Mutating a minibinder against D-aminoacyl-tRNA deacylase

The target was D-aminoacyl-tRNA deacylase from Chloroflexota.

Target sequence: MKALIQRVSSGSVEVDKKIVGSINKGLVIFIGITHNDSEKEINYLTNKILNLRIFGDENTDNFEKSVLDNQGELLIISQFTLYGDTKKGRRPSFVNSAKSDYAYQIYNKFVEKLREEQIKVETGIFGAKMTVNIVNEGPVTLILDSN

Starting binder sequence: QPLLKNVDEKIVVTNDRLTLTLLIDREAGKIEVTVQWRGEEPRTLITPASKFAEARDYLEARR

Backbone model:
Amino acid sequence: MKALIQRVSSGSVEVDKKIVGSINKGLVIFIGITHNDSEKEINYLTNKILNLRIFGDENTDNFEKSVLDNQGELLIISQFTLYGDTKKGRRPSFVNSAKSDYAYQIYNKFVEKLREEQIKVETGIFGAKMTVNIVNEGPVTLILDSN
Amino acid sequence: QPLLKNVDEKIVVTNDRLTLTLLIDREAGKIEVTVQWRGEEPRTLITPASKFAEARDYLEARR
Repeated sequence: MKALIQRVSSGSVEVDKKIVGSINKGLVIFIGITHNDSEKEINYLTNKILNLRIFGDENTDNFEKSVLDNQGELLIISQFTLYGDTKKGRRPSFVNSAKSDYAYQIYNKFVEKLREEQIKVETGIFGAKMTVNIVNEGPVTLILDSN
Repeated sequence: QPLLKNVDEKIVVTNDRLTLTLLIDREAGKIEVTVQWRGEEPRTLITPASKFAEARDYLEARR
């Protein structure tokens, strides 16, 4: 399981020109799911995301606080291109991306795991055509891989 | 500039220095990346969708 994490002052996602998820200060998380992802990968990434210290106090950007410590919010966006493979020919291959039904199941468990905490968790719509708007804060961008 | 035929996802990242726009065509496996620094003309390129993470490196490259 891969997560591309971006620290934001705000983020939103639109489907059919309607906002379906919106956050203030926090993290936008693009999640990619592979065939063998399970509860183990979910628990690893969710724990890592919630406790990663990438927020500073108001006078410094000193990475002292987690998103939980900072009372930040989470926006979760499915992004299968995180498992893109260009080894074969000129056309990218996504054979390492999980099948849509399995990926949707893992995606929902990932979101549910995050919602066990006292934190606002917003999402896009899995598999939909989405417009994501991000006001990046920093920048701070990280990639986490559960493998 | 109309480049990709089928845009499945649009991602717009803004800060005080630049706007980064990613247009993703899942079927073609391509991303149209547009970077516009404040006060400059936009620059556009097309890259494989597998370069999604690298396309976001523009946000870090000027630090």

All structures and outcomes described here were predicted by computer, and none was measured in an experiment.

The first variant was L18Y+R56F. Neither L18, in the binder's second strand, nor R56, in its helix, had a steady contact with the target. Predicted binding was stronger, and this variant became the incumbent, the design on which further mutations were made. Y18 and the binder's N15 now hydrogen-bonded to target N136, and F56 lay against target L4, Q6 and F30, while binder E9 lost its contact with target M130. An aromatic ring probably suited that largely nonpolar patch better than a charged arginine, although the gain could not be assigned to either mutation alone.

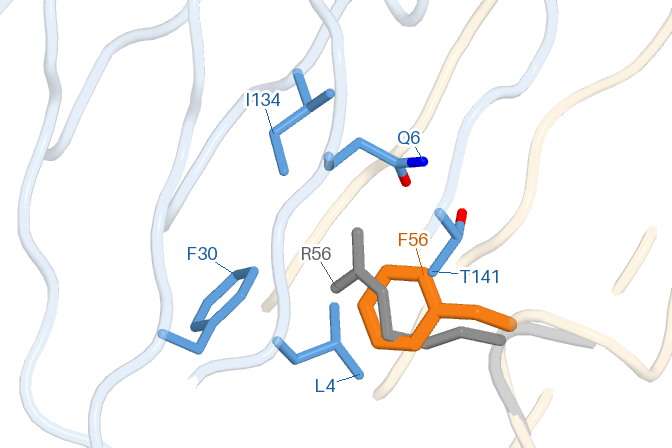
R56F beside target L4, Q6 and F30, with the old side chain in gray, the new one in orange and target residues in blue. Throughout, dashed lines are the polar contacts of just the one model drawn; a bond that most other predictions lack is treated as absent in the text.

I11F+V12I changed the first strand, where I11 rested on target F30 and V132, and V12 made backbone hydrogen bonds with target V132 and I134. The variant greatly underperformed the incumbent in silico and was dropped. It could not be placed reliably on the target. Since isoleucine can make the same backbone bonds as valine, crowding by the new ring was a plausible cause, but the mutations were not separated.

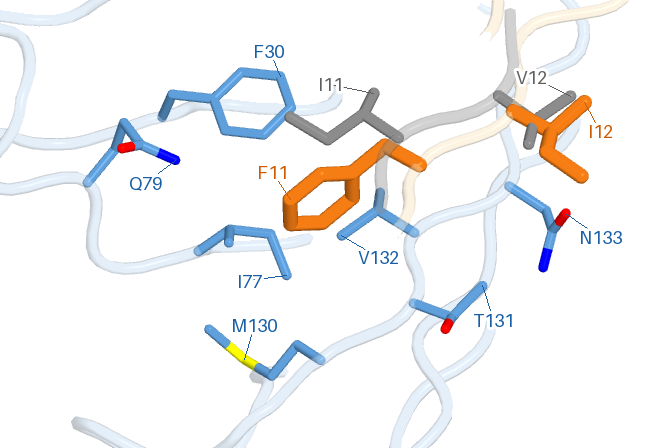
I11F+V12I laid onto the incumbent's pose, near target F30, I77 and V132.

E9K reversed the charge of a first-strand residue that hydrogen-bonded to target Q79. Predicted binding was far weaker, so E9 stayed. No dependable pose emerged. Lysine's side chain cannot accept a hydrogen bond as glutamate's can, and its length and positive charge may also have fitted poorly.

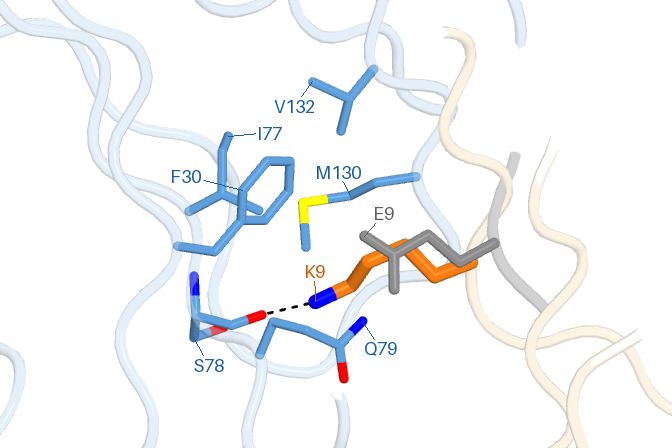
E9K near target F30, Q79 and M130.

In the helix, A53V enlarged a small side chain that touched target I143. The computed result was about the same, and the incumbent was retained. Valine touched the same residue, suggesting that there was room for its extra methyl groups but little to gain from them.

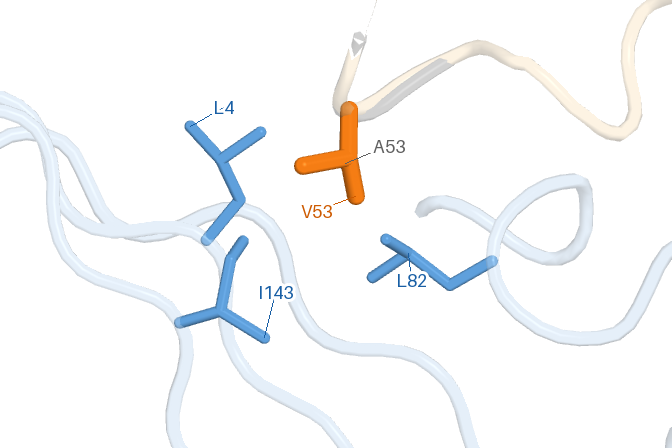
A53V beside target L4, L82 and I143.

V13Y put an aromatic ring in the first strand, where valine lay against target I134 and N136. This variant underperformed by a wide margin in silico and was discarded. The binder adopted a different pose, with Y13 against target I19, V20, G21 and S22. Tyrosine was probably too large for the original site, and its new contacts came with a less favorable arrangement overall.

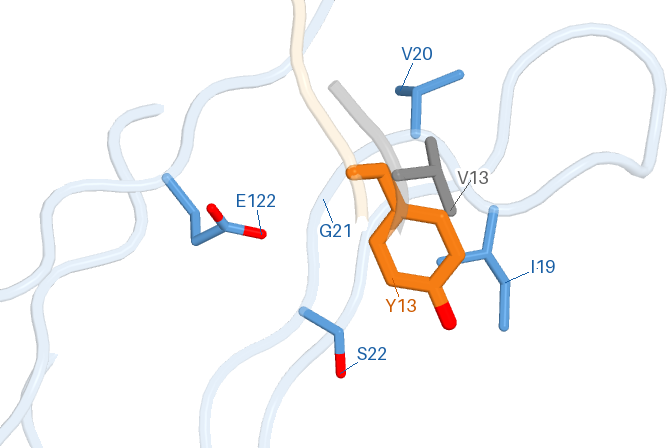
V13Y near target I19, V20, G21 and S22, with the old binder laid onto the new pose.

R26K+A49V altered two loop residues. R26 leaned on target F80 and hydrogen-bonded to the backbone of target G127 and A128, while A49 touched target T81. Predicted binding was much weaker, and neither mutation was kept. K26 touched target F80 and T81 without the backbone bonds, and V49 still met T81. Elsewhere, binder N15 and Y18 lost their bonds to target N136, and binder S50 left target G84. Lysine may have been unable to replace arginine's broad array of hydrogen-bond donors, though the branched valine could also have shifted the fit.

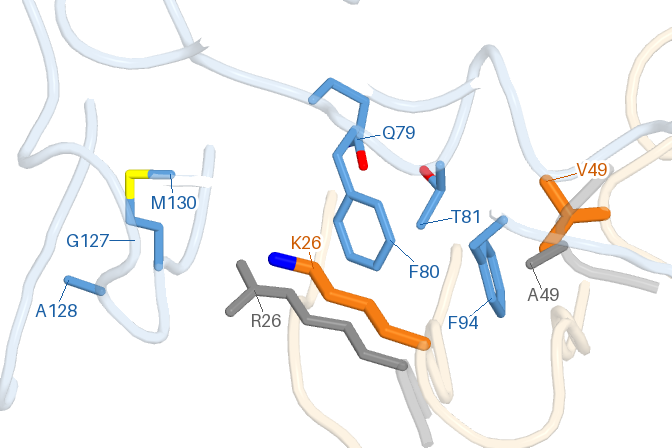
R26K+A49V near target F80, T81, G127 and A128.

L59P changed a helix residue that had no steady target contact in the incumbent. The variant outperformed that design in silico and replaced it, carrying L18Y+R56F forward as well. P59 made no steady contact either, and the bond from binder Y18 to target N136 disappeared, so that bond was apparently dispensable. Proline usually bends or ends a helix, but the contacts did not explain the gain.

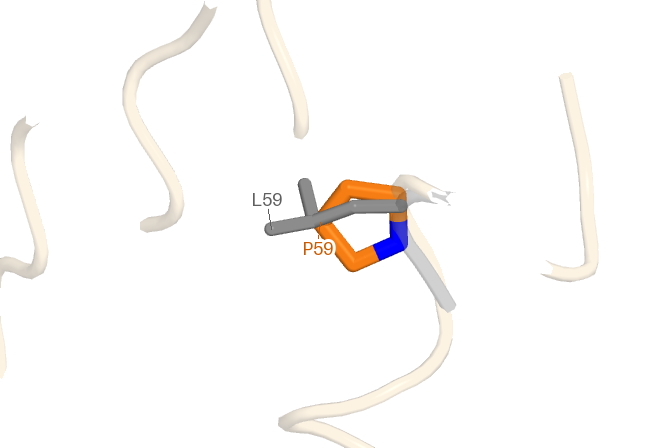
L59P, with no target residue close enough to be drawn.

F52M+F56W exchanged two phenylalanines in the helix. F52 sat against target L4, F30, Q79 and L82, and F56 against target L4, Q6 and F30. Predicted binding was weaker, and both phenylalanines stayed. M52 reached only target Q79 and L82, whereas W56 kept the old partners and added target I134. Reduced nonpolar packing at position 52 was a likely cost, though a penalty from the bulky tryptophan could not be excluded.

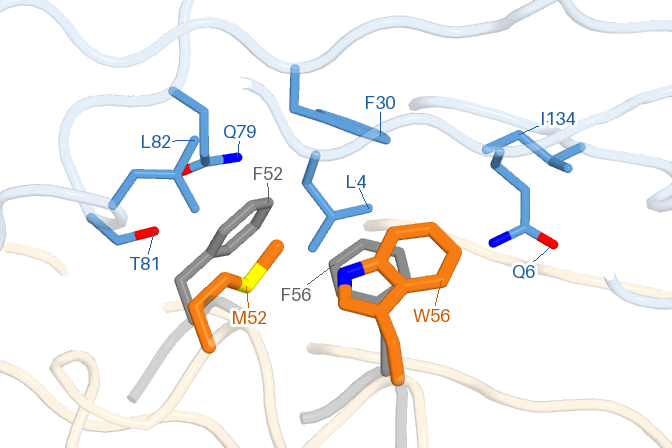
F52M+F56W among target L4, Q6, F30, Q79, L82 and I134.

F52H+A53H replaced the same F52 ring along with its neighbor, the alanine on target I143. The pair underperformed in silico and was set aside. H52 touched target Q79, T81 and L82 and hydrogen-bonded to T81, but no longer reached L4 or F30. H53 met target T141 and I143, and binder E60 gained a contact with target P139. These additions apparently did not make up for a smaller, more polar ring at position 52, although H53 may have carried its own cost.

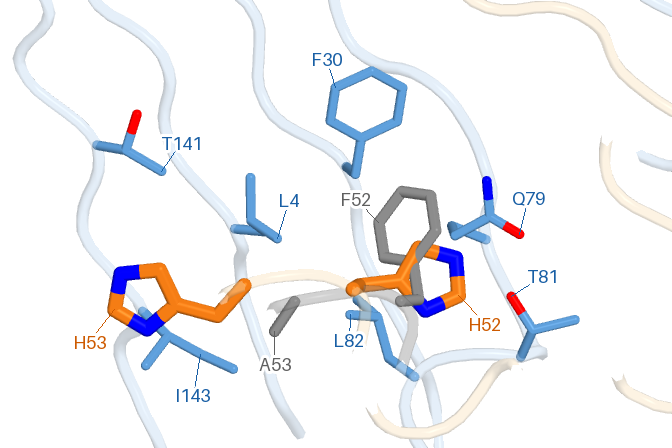
F52H+A53H near target L4, F30, T81, T141 and I143.

F52S changed that position alone, putting a small polar group where the ring had met target L4, F30, Q79 and L82. Predicted binding became far weaker, and the incumbent stood. Serine hydrogen-bonded to both the backbone and the side chain of target T81 but lost all of the ring's packing. This pointed to nonpolar bulk as the main contribution of F52, one that new hydrogen bonds did not replace.

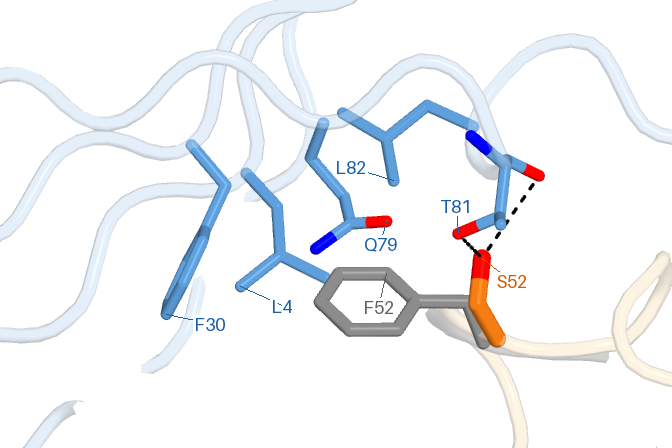
F52S beside target L4, F30, Q79, T81 and L82.

Back in the first strand, I11K introduced a charge where isoleucine touched target F30 and V132. In silico, the variant underperformed severely and was rejected. Its position on the target was uncertain. Burying a charge against nonpolar residues is costly, and together with the earlier variant containing I11F, this suggested a site selective for both shape and hydrophobic character.

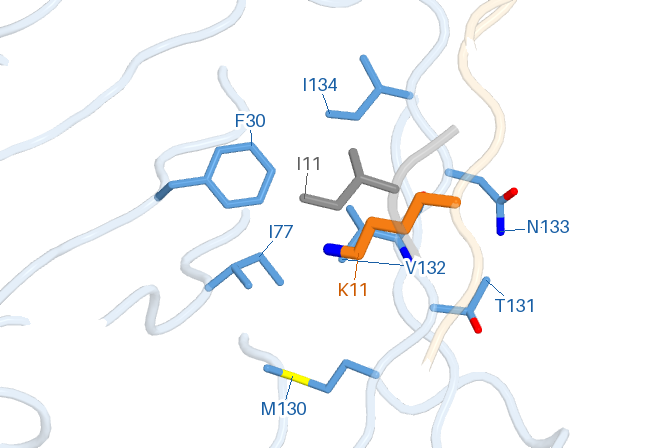
I11K laid onto the incumbent's pose, near target F30, I77 and V132.

V13H+P48Q combined mutations in the first and fourth strands. V13 rested on target I134 and N136, while P48 only grazed target T86 and P92. Predicted binding was much weaker, so neither was adopted. The pose changed: H13 hydrogen-bonded to target Y104, and Q48 touched target F80 and formed a backbone hydrogen bond with target G127. As with V13Y, a ring at position 13 may have dislodged the strand, though removing the proline could also have contributed.

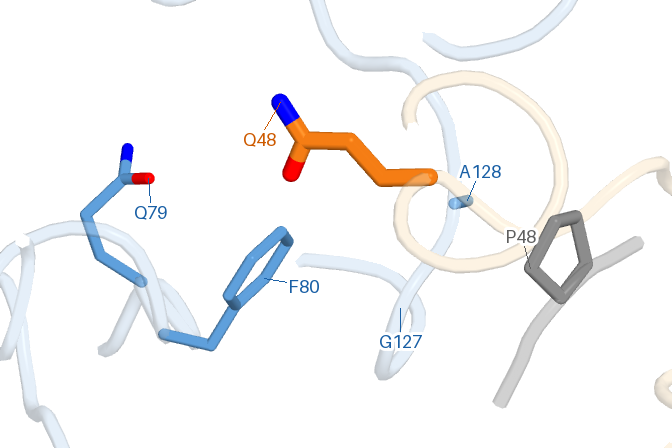
P48Q near target Q79, F80, G127 and A128, with the old binder laid onto the new pose.

D8H replaced a first-strand aspartate that lightly brushed target A128, K129 and M130. Predicted binding was essentially unchanged, and D8 remained. Histidine made the same faint contacts, consistent with a peripheral position where the side chain mattered little.

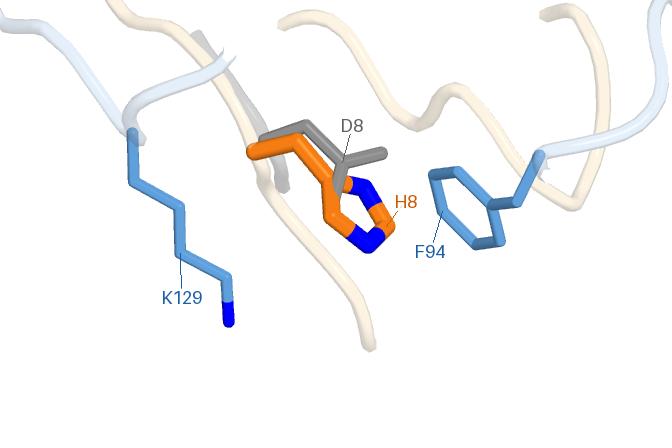
D8H near target F94 and K129.

A49M lengthened the loop residue that touched target T81 and F94. The variant ran level with the incumbent in silico and was not carried forward. Methionine kept both partners and found no others. Size alone at position 49 therefore seemed an unlikely explanation for the R26K+A49V result, although valine's branching remained a possibility.

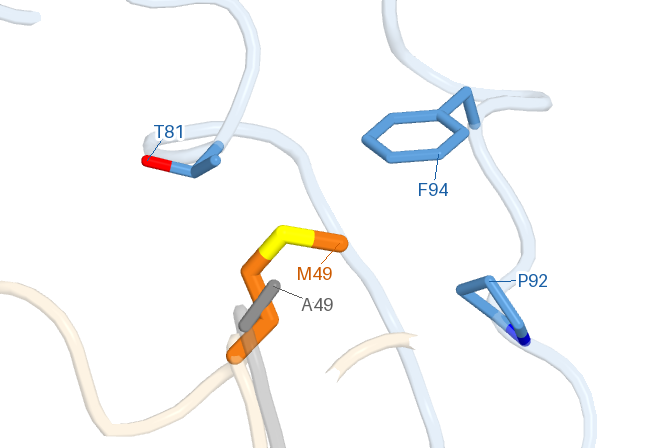
A49M beside target T81, P92 and F94.

E9Q removed the charge from the glutamate that hydrogen-bonded to target Q79. There was no clear change in predicted binding, and the incumbent was kept. Glutamine preserved the bond. Set beside E9K, this suggested that the position needed a hydrogen-bond acceptor of suitable reach more than it needed a negative charge.

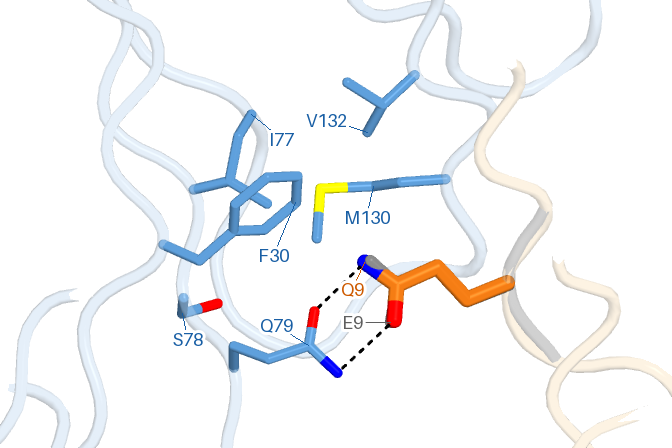
E9Q near target S78, Q79 and M130.

K10I altered the adjacent residue, which touched target T131 and made backbone hydrogen bonds with target M130 and V132. The two designs performed alike in silico, so K10 stayed. Isoleucine reproduced all of those contacts, probably because pairing between strands depends on backbone atoms common to both residues.

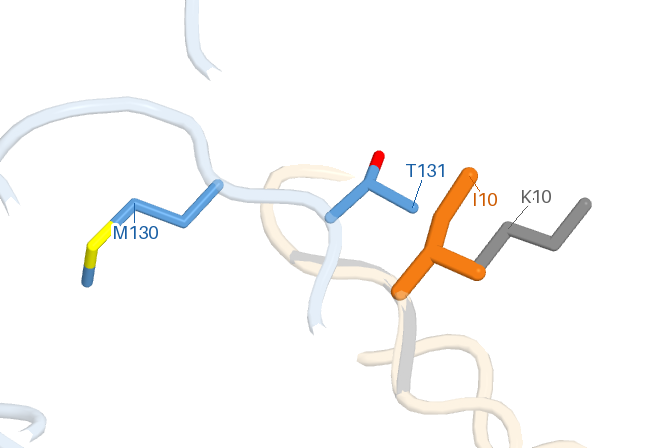
K10I beside target M130 and T131.

E9D+F52Y shortened the side chain bonded to target Q79 and added a hydroxyl to the ring lying on target L4, F30, Q79 and L82. Predicted binding was far weaker, and the variant was discarded. It yielded no trustworthy pose. Aspartate may have fallen short of its partner, or the hydroxyl may have been hard to bury, but the two effects could not be told apart.

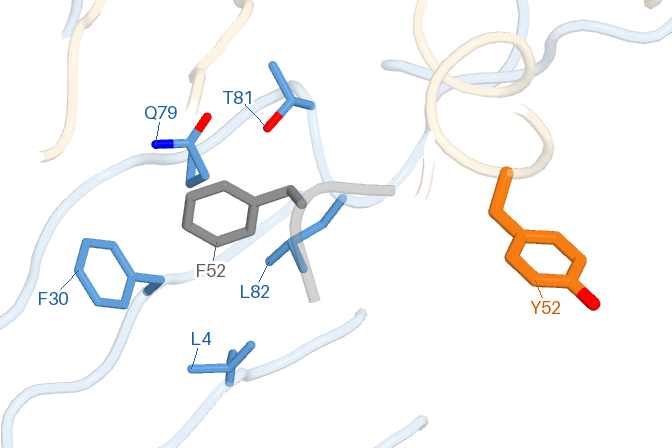
F52Y laid onto the incumbent's pose, among target L4, F30, Q79 and L82.

E27Y placed an aromatic residue at a loop position with no lasting target contact. Predicted binding stayed about the same, and the mutation was not retained. Tyrosine found no steady partner either, so the position appeared to lie outside the working interface.

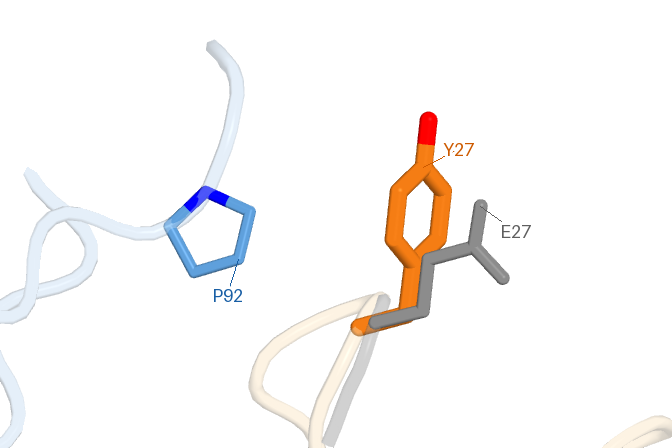
E27Y near target P92.

F56M put a flexible nonpolar chain in place of the ring on target L4, Q6 and F30. It roughly matched the incumbent in silico, which left F56 in place. Methionine covered the same residues, and binder E60 gained a contact with target P139. The patch seemed to accept a sizeable hydrophobic side chain whether or not it was aromatic.

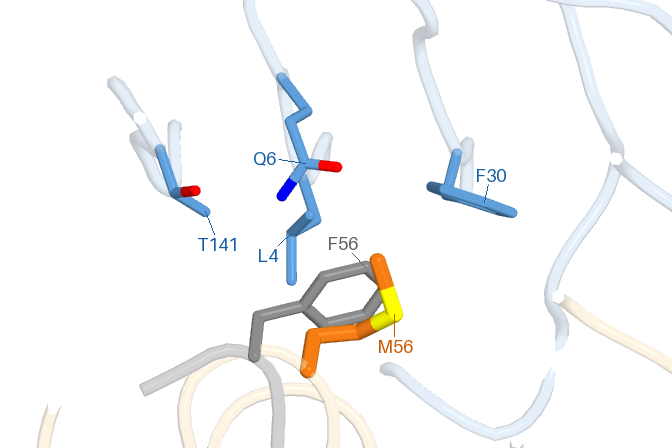
F56M beside target L4, Q6, F30 and T141.

The best design overall was L18Y+R56F+L59P. Its predicted binding was far stronger than that of the starting binder, and its interface was modelled with confidence.

Final binder sequence: QPLLKNVDEKIVVTNDRYTLTLLIDREAGKIEVTVQWRGEEPRTLITPASKFAEAFDYPEARR

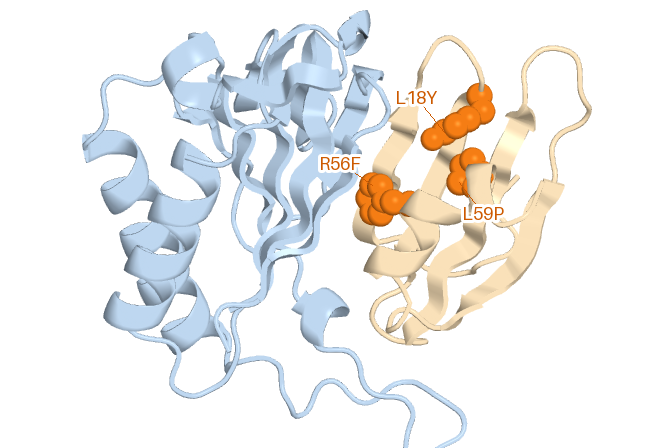
The whole final complex, with the target in pale blue, the binder in pale orange and the side chains changed by L18Y+R56F+L59P as orange spheres.

Taken together, the predictions favored a binder that paired a strand with the target and covered the neighboring nonpolar surface with a helix. Binder positions 10, 12 and 14 supplied backbone hydrogen bonds along target M130 to N136. Between them, the branched aliphatic side chains of I11 and V13 were preferred, and position 9 suited either glutamate or glutamine as a partner for target Q79. In the helix, phenylalanine was the best residue tried at 52, and phenylalanine or methionine served at 56, with both positions covering target L4 and F30. Arginine at 26, reaching target F80 and the nearby backbone, appeared worth preserving. Proline at 59 helped for reasons the contacts did not reveal, while positions 8, 10, 27, 49 and 53 each tolerated a substitution without benefit.

The predictions argued against lysine at binder positions 9 or 11, against rings at 13 and possibly 11, and against trading the nonpolar packing of F52 for hydrogen bonds.